# Designing a minibinder against a MarR family protein

A tryptophan, its broad indole ring projecting from a strand, marked one end of the binding site on this MarR family protein from Rhodobacterales. From there the site ran along helices that mixed nonpolar side chains with acidic ones.

Target sequence: MEDLKGAVRPEEDCVTREDSQAQGTGAAGTEAEAQPSGKRRLDLDHYAPFLLAAVHTAWSRQIAGPFRDGYELGVVEWRVIAMLSVHPGASASQLCALLRMDKSAISRSLHLLSNRGYLDWEASPGDVRRRSWWLSDSGQELFEALLDIALDAEARMLEGVSVAELETFMGVMRKFLTNLEEESD

Starting binder, 68 residues: MSTKRDRATPRLMKVQKRLYKRYVELLRKIGDGNAEELAEKRLLDIAEGVHAVNPSISVEEIKAFLVA

In silico complex, binder last:
Amino acid sequence: MEDLKGAVRPEEDCVTREDSQAQGTGAAGTEAEAQPSGKRRLDLDHYAPFLLAAVHTAWSRQIAGPFRDGYELGVVEWRVIAMLSVHPGASASQLCALLRMDKSAISRSLHLLSNRGYLDWEASPGDVRRRSWWLSDSGQELFEALLDIALDAEARMLEGVSVAELETFMGVMRKFLTNLEEESD
Amino acid sequence: MSTKRDRATPRLMKVQKRLYKRYVELLRKIGDGNAEELAEKRLLDIAEGVHAVNPSISVEEIKAFLVA
């Protein structure tokens, strides 16, 4: 009988699903139950964080090949490009907040994209060390090509999903973000 | 005359119009009974977001562009 230590092994998550580290409380109110042998097991099929990670991983794999093969870019670069399309002039710290990613990952992606000519920047008024980031002309063309790929993957994900289901799901995800980002004492 | 923000705004509005039209088409294909309410909510959300990026364009001007 396996120990339930609260984390799925990273190698298995990379092969099949993203990691889920919650213990004892499952998705949609399902909790891990004690077994007769005294060991608890996490029911991953009813554990929302695992399902969220699995869906994200599956969608990302749909676009990762075309992005890599056609453009030599990863999904993180897609997220930065897409965010700058809707938040032009964002700083690196604003991108970190919007994308909920650490600064080092964002900085690496900005450097990569800028070196390839996809981004422009200008110094912020009053602080020449802080950059405001923009898509260049070629960056905008790249965004539109990547968007075509991303929207096709979304359409496949939405097969068989009603409008009511989709809107409920989006609402629940927004509630998840609110609950997880609420200031704690 | 254009600054980076002045050039970025038409691109942002064009992208948001494309995404809005796609969303409306998705609602039409599914045929859900509250599609009009959902479309109006999405339209307002998008317009307020664009206005926050460039306050010189009113929410009403943005909405008019998106539905044109």

All structures and outcomes here were computed, and none was confirmed by experiment.

The binder's first helix stretched from target Trp134, past Asp137, Phe143 and Leu151, to Val163. Its second helix reached target Pro88 and Glu167. Each trial changed the reference, meaning the leading design at that point, and was compared with it.

## Trial 1: Leu12Tyr

The predicted grip of the Leu12Tyr variant loosened greatly. Binder Leu12 had rested against target Val86, but with tyrosine the complex could not be modelled reliably. The larger ring may not have fitted there.

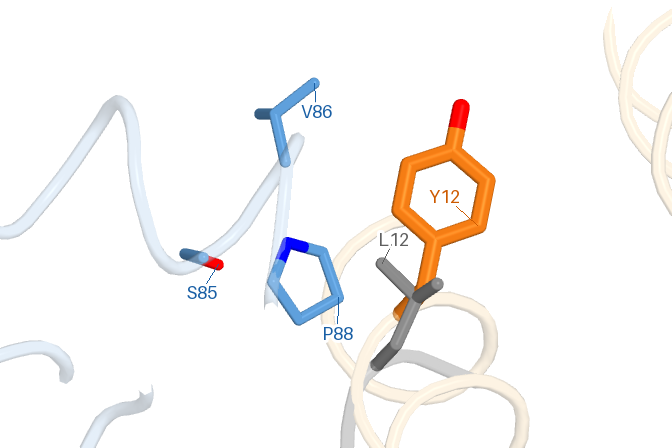
Leu12Tyr near target Ser85, Val86 and Pro88, with the old side chain gray, the new one orange and target residues blue. Only one of the repeated predictions is pictured each time, with dashes for its possible hydrogen bonds; the text follows the consensus of the predictions, so the two can differ.

## Trial 2: Arg7Lys

At first pass, Arg7Lys seemed neutral for predicted binding. Binder Arg7 had no lasting partner, whereas lysine formed a salt bridge with target Asp137. Contacts with target Leu147 and Ala164 disappeared elsewhere, possibly offsetting that gain. The reference stood.

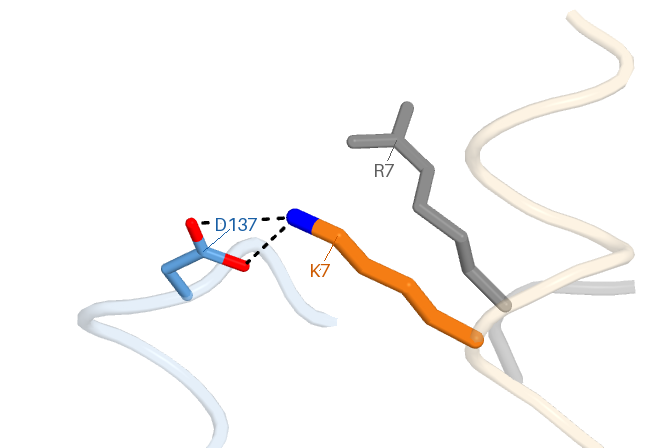
Arg7Lys beside target Asp137.

## Trial 3: Lys4Ser + Arg5Ser + Glu40Arg

Lys4Ser + Arg5Ser + Glu40Arg was expected to weaken binding. Both serines still touched target Trp134, and Ser4 hydrogen-bonded to Asp120, but position 4 lost Glu122 and binder Ala8 lost Trp134. Position 40 stayed off the interface. Shorter side chains perhaps covered the indole less well.

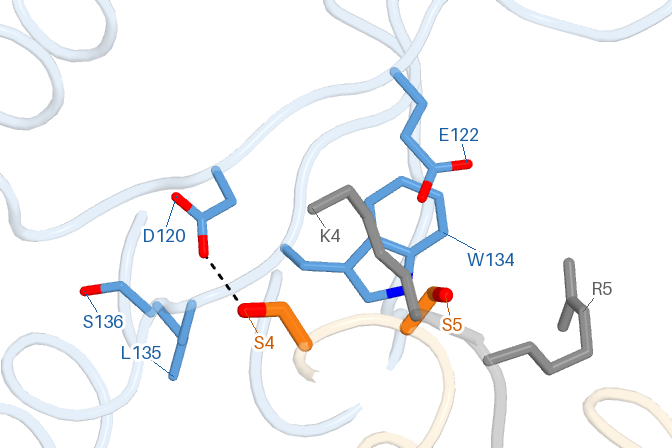
Lys4Ser + Arg5Ser near target Asp120, Glu122 and Trp134, with the old binder laid onto the new pose.

## Trial 4: Arg5Asn + Arg11Lys

The modelled grip of the Arg5Asn + Arg11Lys variant loosened. Binder Asn5 kept contact with target Trp134 and added a hydrogen bond to it, while Lys11 preserved arginine's contacts with Asp137 and Gln140. Binder Ser2 replaced Ala8 against Trp134. These similar contacts left the decline unexplained.

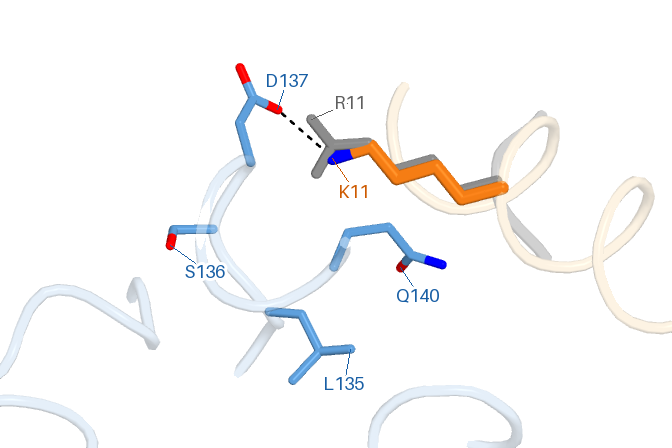
Arg11Lys beside target Asp137 and Gln140.

## Trial 5: Gly49Leu

Gly49Leu appeared to help predicted binding. Glycine in the binder's second helix had offered no side chain, whereas leucine reached target Val86, which binder Leu12 no longer touched. Covering nonpolar surface with a helix-friendly residue plausibly outweighed the lost contacts, including those with target Leu147 and Ala164. This variant became the reference.

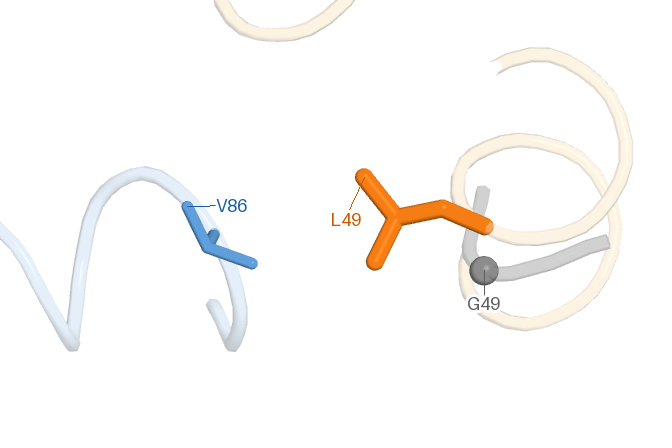
Gly49Leu beside target Val86.

## Trial 6: Lys4Leu + Ile30Thr + Asp32Glu

Lys4Leu + Ile30Thr + Asp32Glu was expected to improve binding. Binder Leu4 retained target Glu122 and Trp134 and added Asp120. Thr30 kept Ser162 but gave up Val163. In the binder's loop, Asp32 had only grazed target Ala164, while the longer glutamate lay against Val163 and hydrogen-bonded to the backbone of both. Binder Leu12 also regained Val86, and Tyr23 met Val163. No single change could be credited, and all three entered the reference.

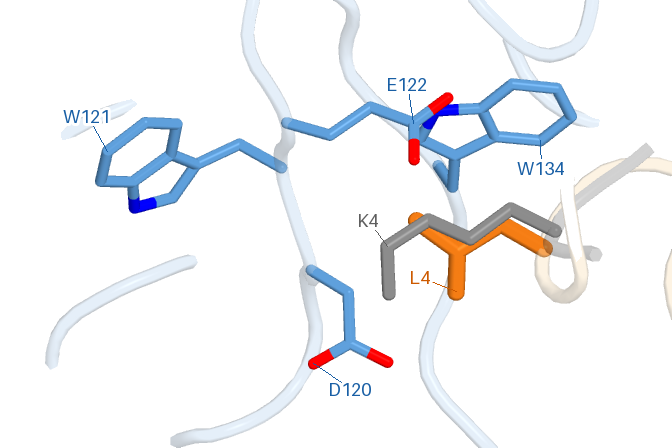
Lys4Leu among target Asp120, Trp121, Glu122 and Trp134.

## Trial 7: Leu4Ser + Leu19Gln

The computed grip of the Leu4Ser + Leu19Gln variant loosened. Binder Ser4 hydrogen-bonded to target Asp120 but lost Glu122 and Trp134, although Arg5 now paired with Glu122. Gln19 still met target Leu151, placing a polar amide against a greasy side chain. Either loss of leucine could have been responsible.

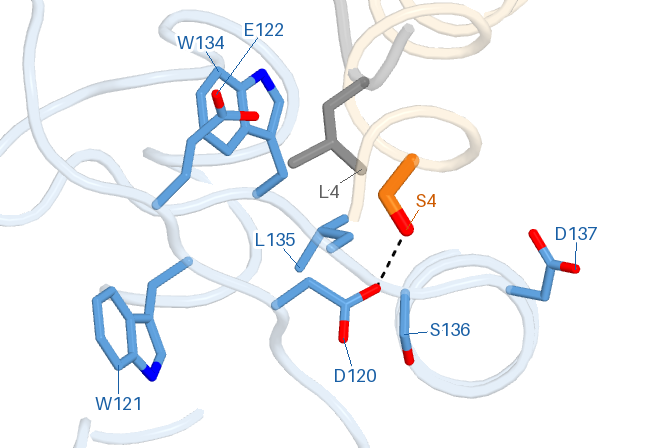
Leu4Ser near target Asp120, Glu122 and Trp134.

## Trial 8: Leu44Gln

Leu44Gln looked neutral for predicted binding. Neither residue at this position in the binder's second helix engaged the target, which probably explained the tolerance. The reference kept leucine.

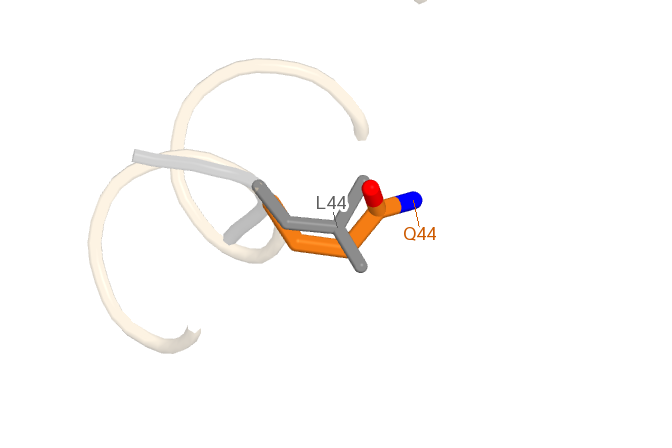
Leu44Gln, with no target residue close enough to be drawn.

## Trial 9: Arg22Gln

Arg22Gln was expected to weaken binding. Binder Arg22 had lain along target Leu151, hydrogen-bonded to its backbone and formed a salt bridge with Glu154. Glutamine, shorter and uncharged, merely brushed Leu151, suggesting that reach and charge both mattered here.

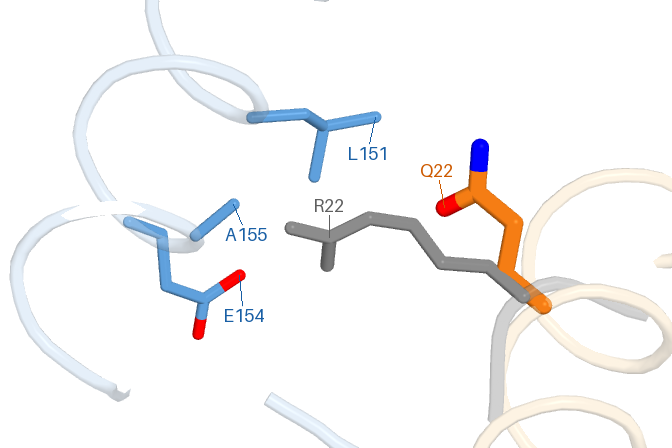
Arg22Gln near target Leu151, Glu154 and Ala155.

## Trial 10: Val53Glu

The predicted grip of the Val53Glu variant tightened. Binder Val53 had touched Pro88 in a target loop. Glutamate instead leaned against the neighbouring His87 and hydrogen-bonded to it, a polar pairing that valine's side chain could not offer. Glu53 joined the reference.

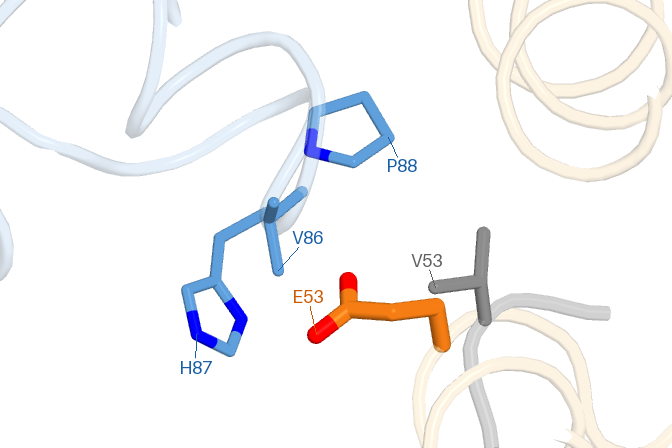
Val53Glu beside target Val86, His87 and Pro88.

## Trial 11: Ala8Arg + Glu32Leu + Glu53Lys

Ala8Arg + Glu32Leu + Glu53Lys seemed to hurt predicted binding severely, and no dependable arrangement emerged. Binder Ala8 had nestled against target Pro88 and Trp134, where arginine may have been too large. The other changes removed the glutamates that bonded to target His87 and the Val163–Ala164 backbone. Their separate costs remained unknown.

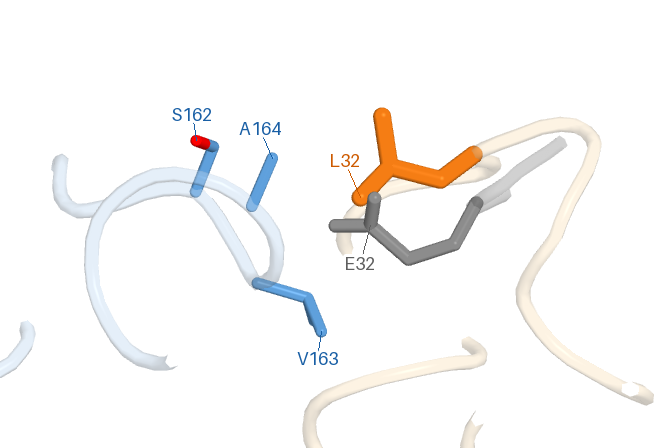
Glu32Leu near target Ser162, Val163 and Ala164.

## Trial 12: Leu4Ser + Arg11His + Glu32Asp

Leu4Ser + Arg11His + Glu32Asp was expected to weaken binding. Binder Ser4 again bonded to target Asp120 while losing Glu122 and Trp134. His11 kept Gln140 but lacked arginine's links to Asp137 and the Leu135 backbone, and Asp32 lost glutamate's backbone hydrogen bonds. Every side chain had shortened, so lost reach was a plausible shared cause.

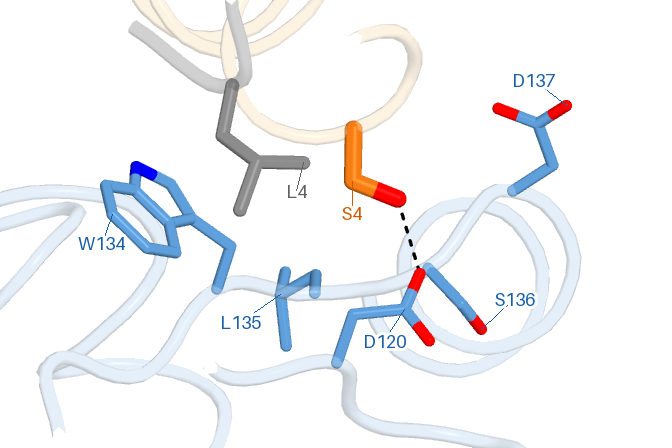
Leu4Ser near target Asp120 and Trp134, with the old binder laid onto the new pose.

## Trial 13: Leu26Arg

The modelled grip of the Leu26Arg variant loosened sharply. Binder Leu26 had sat against target Val163, whereas arginine found no stable partner. The binder moved, and its Arg42 lost a salt bridge to target Glu167. A charge apparently suited this nonpolar patch poorly.

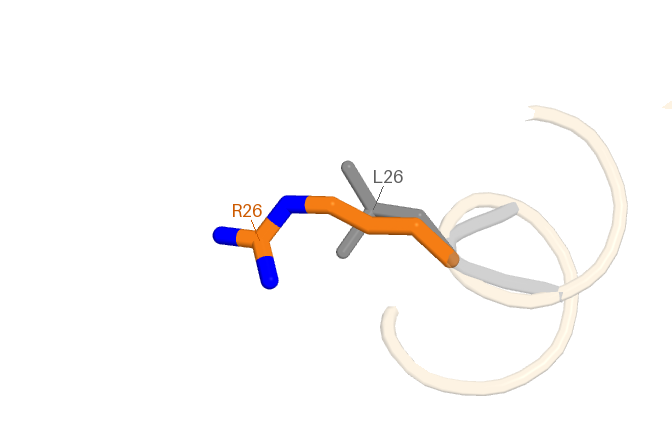
Leu26Arg, with the old binder laid onto the new pose and no target residue close enough to be drawn.

## Trial 14: Leu19Arg

Leu19Arg appeared to hurt predicted binding badly. The contact between binder Leu19 and target Leu151 vanished, the binder repositioned, and arginine only skimmed Glu2 and Asp3 at the target's amino terminus. Together with trial 7, this suggested that Leu151 preferred a nonpolar partner at position 19.

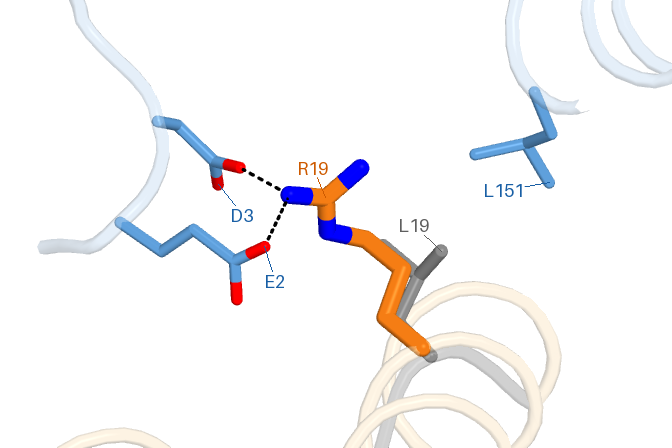
Leu19Arg with target Glu2, Asp3 and Leu151.

## Trial 15: Arg7Trp + Arg22Lys

Arg7Trp + Arg22Lys was expected to weaken binding greatly, and the binder's placement became uncertain. In this reference, binder Arg7 had paired with target Asp137, a salt bridge tryptophan could not make. Lys22 retained a charge but lacked the guanidinium group of the arginine that had engaged target Leu151 and Glu154. Either change might have contributed.

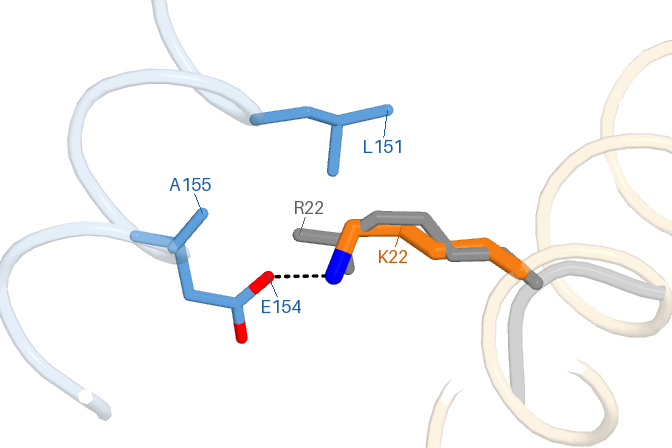
Arg22Lys near target Leu151, Glu154 and Ala155.

## Trial 16: Arg7Lys + Val15Thr

The computed grip of the Arg7Lys + Val15Thr variant tightened. Binder Lys7 maintained the salt bridge to target Asp137, and Thr15, shaped much like valine, stayed against Phe143. The unchanged partners did not explain the gain. Arg7Lys had been neutral on an earlier reference, which hinted at Thr15 without isolating it. Both changes were carried forward.

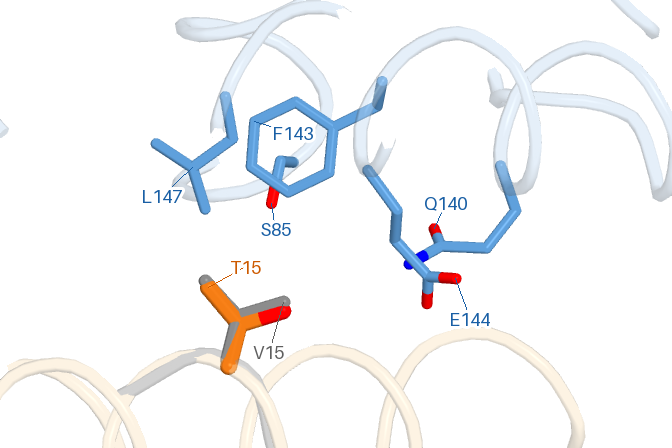
Val15Thr among target Ser85, Gln140, Phe143 and Leu147.

## Trial 17: Glu53Ile

Glu53Ile seemed to hurt predicted binding. Isoleucine abandoned target His87 for Pro88, much like the original valine, and binder Arg5 lost its hydrogen bond to the Pro88 backbone. This supported the inference from trial 10 that the bond to His87 was useful.

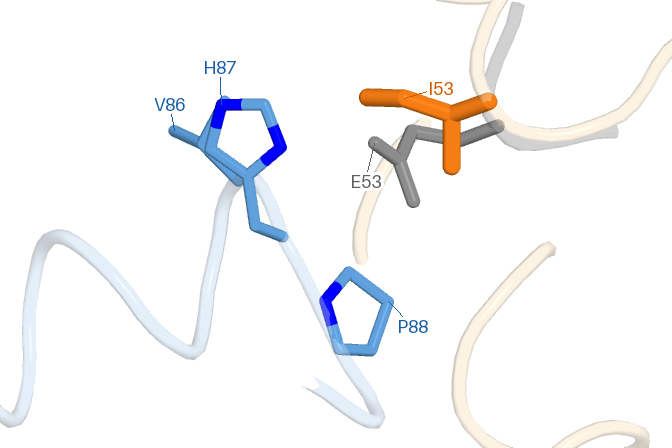
Glu53Ile beside target Val86, His87 and Pro88.

## Trial 18: Arg11Ser + Leu26Phe + Glu32Tyr

Arg11Ser + Leu26Phe + Glu32Tyr was expected to weaken binding. Binder Ser11 kept target Gln140 but lost the Asp137 salt bridge, and Tyr32 gave up glutamate's hold on Val163. Phe26 retained Val163 and added Leu166, while binder Tyr23 lost Val163 and Arg42 lost Glu167. These losses could have masked any benefit from phenylalanine.

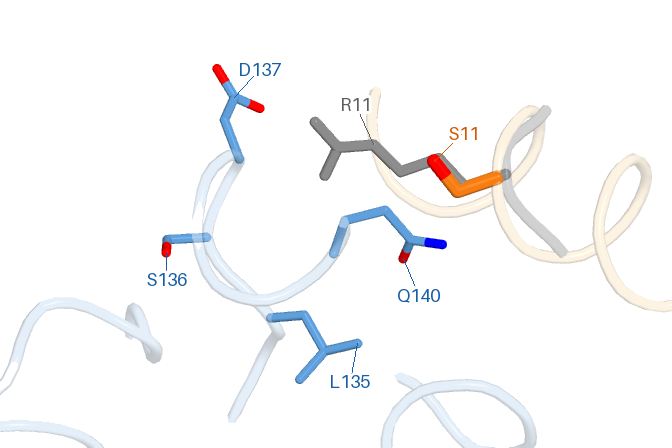
Arg11Ser near target Asp137 and Gln140.

## The final design

The design from trial 16 was the best overall, with a confidently modelled interface and far better predicted binding than the start. It carried Lys4Leu + Arg7Lys + Val15Thr + Ile30Thr + Asp32Glu + Gly49Leu + Val53Glu.

Final sequence: MSTLRDKATPRLMKTQKRLYKRYVELLRKTGEGNAEELAEKRLLDIAELVHAENPSISVEEIKAFLVA

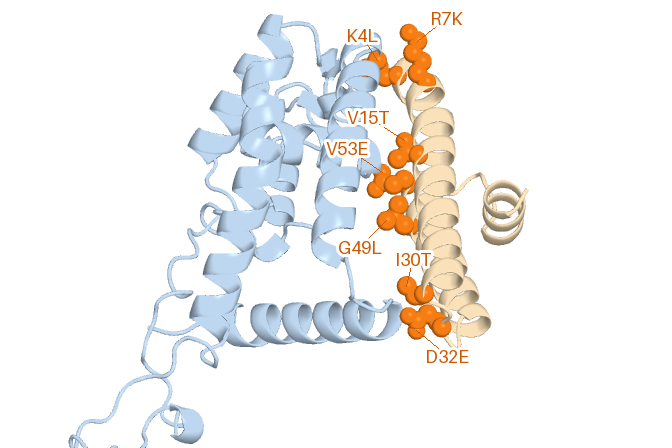
The whole final complex, with the target pale blue, the binder pale orange and side chains that differ from the start as orange spheres.

## What this target wants from a binder

The predictions favored leucines at binder positions 19, 26 and 49, covering target Leu151, Val163 and Val86. Around target Trp134, the best design used Leu4, Arg5 and a small Ala8, while the compact Thr15 met Phe143.

Among polar contacts, the predictions favored binder Arg22 against target Glu154 and the Leu151 backbone, and Glu53 against His87. Support for positive residues at 7 and 11 facing target Asp137, and for Glu32 reaching the Val163 backbone, came from combined changes and was less certain. Binder Arg18 and Arg42, paired with target Asp148 and Glu167, were never varied.

The predictions argued against tyrosine at binder position 12, arginine at 19 or 26, glutamine at 22, and valine or isoleucine at 53. Serine at 4 appeared only in poorer variants, though never alone. Even on this acidic site, positive charge was favored only where it found a partner without displacing a nonpolar contact.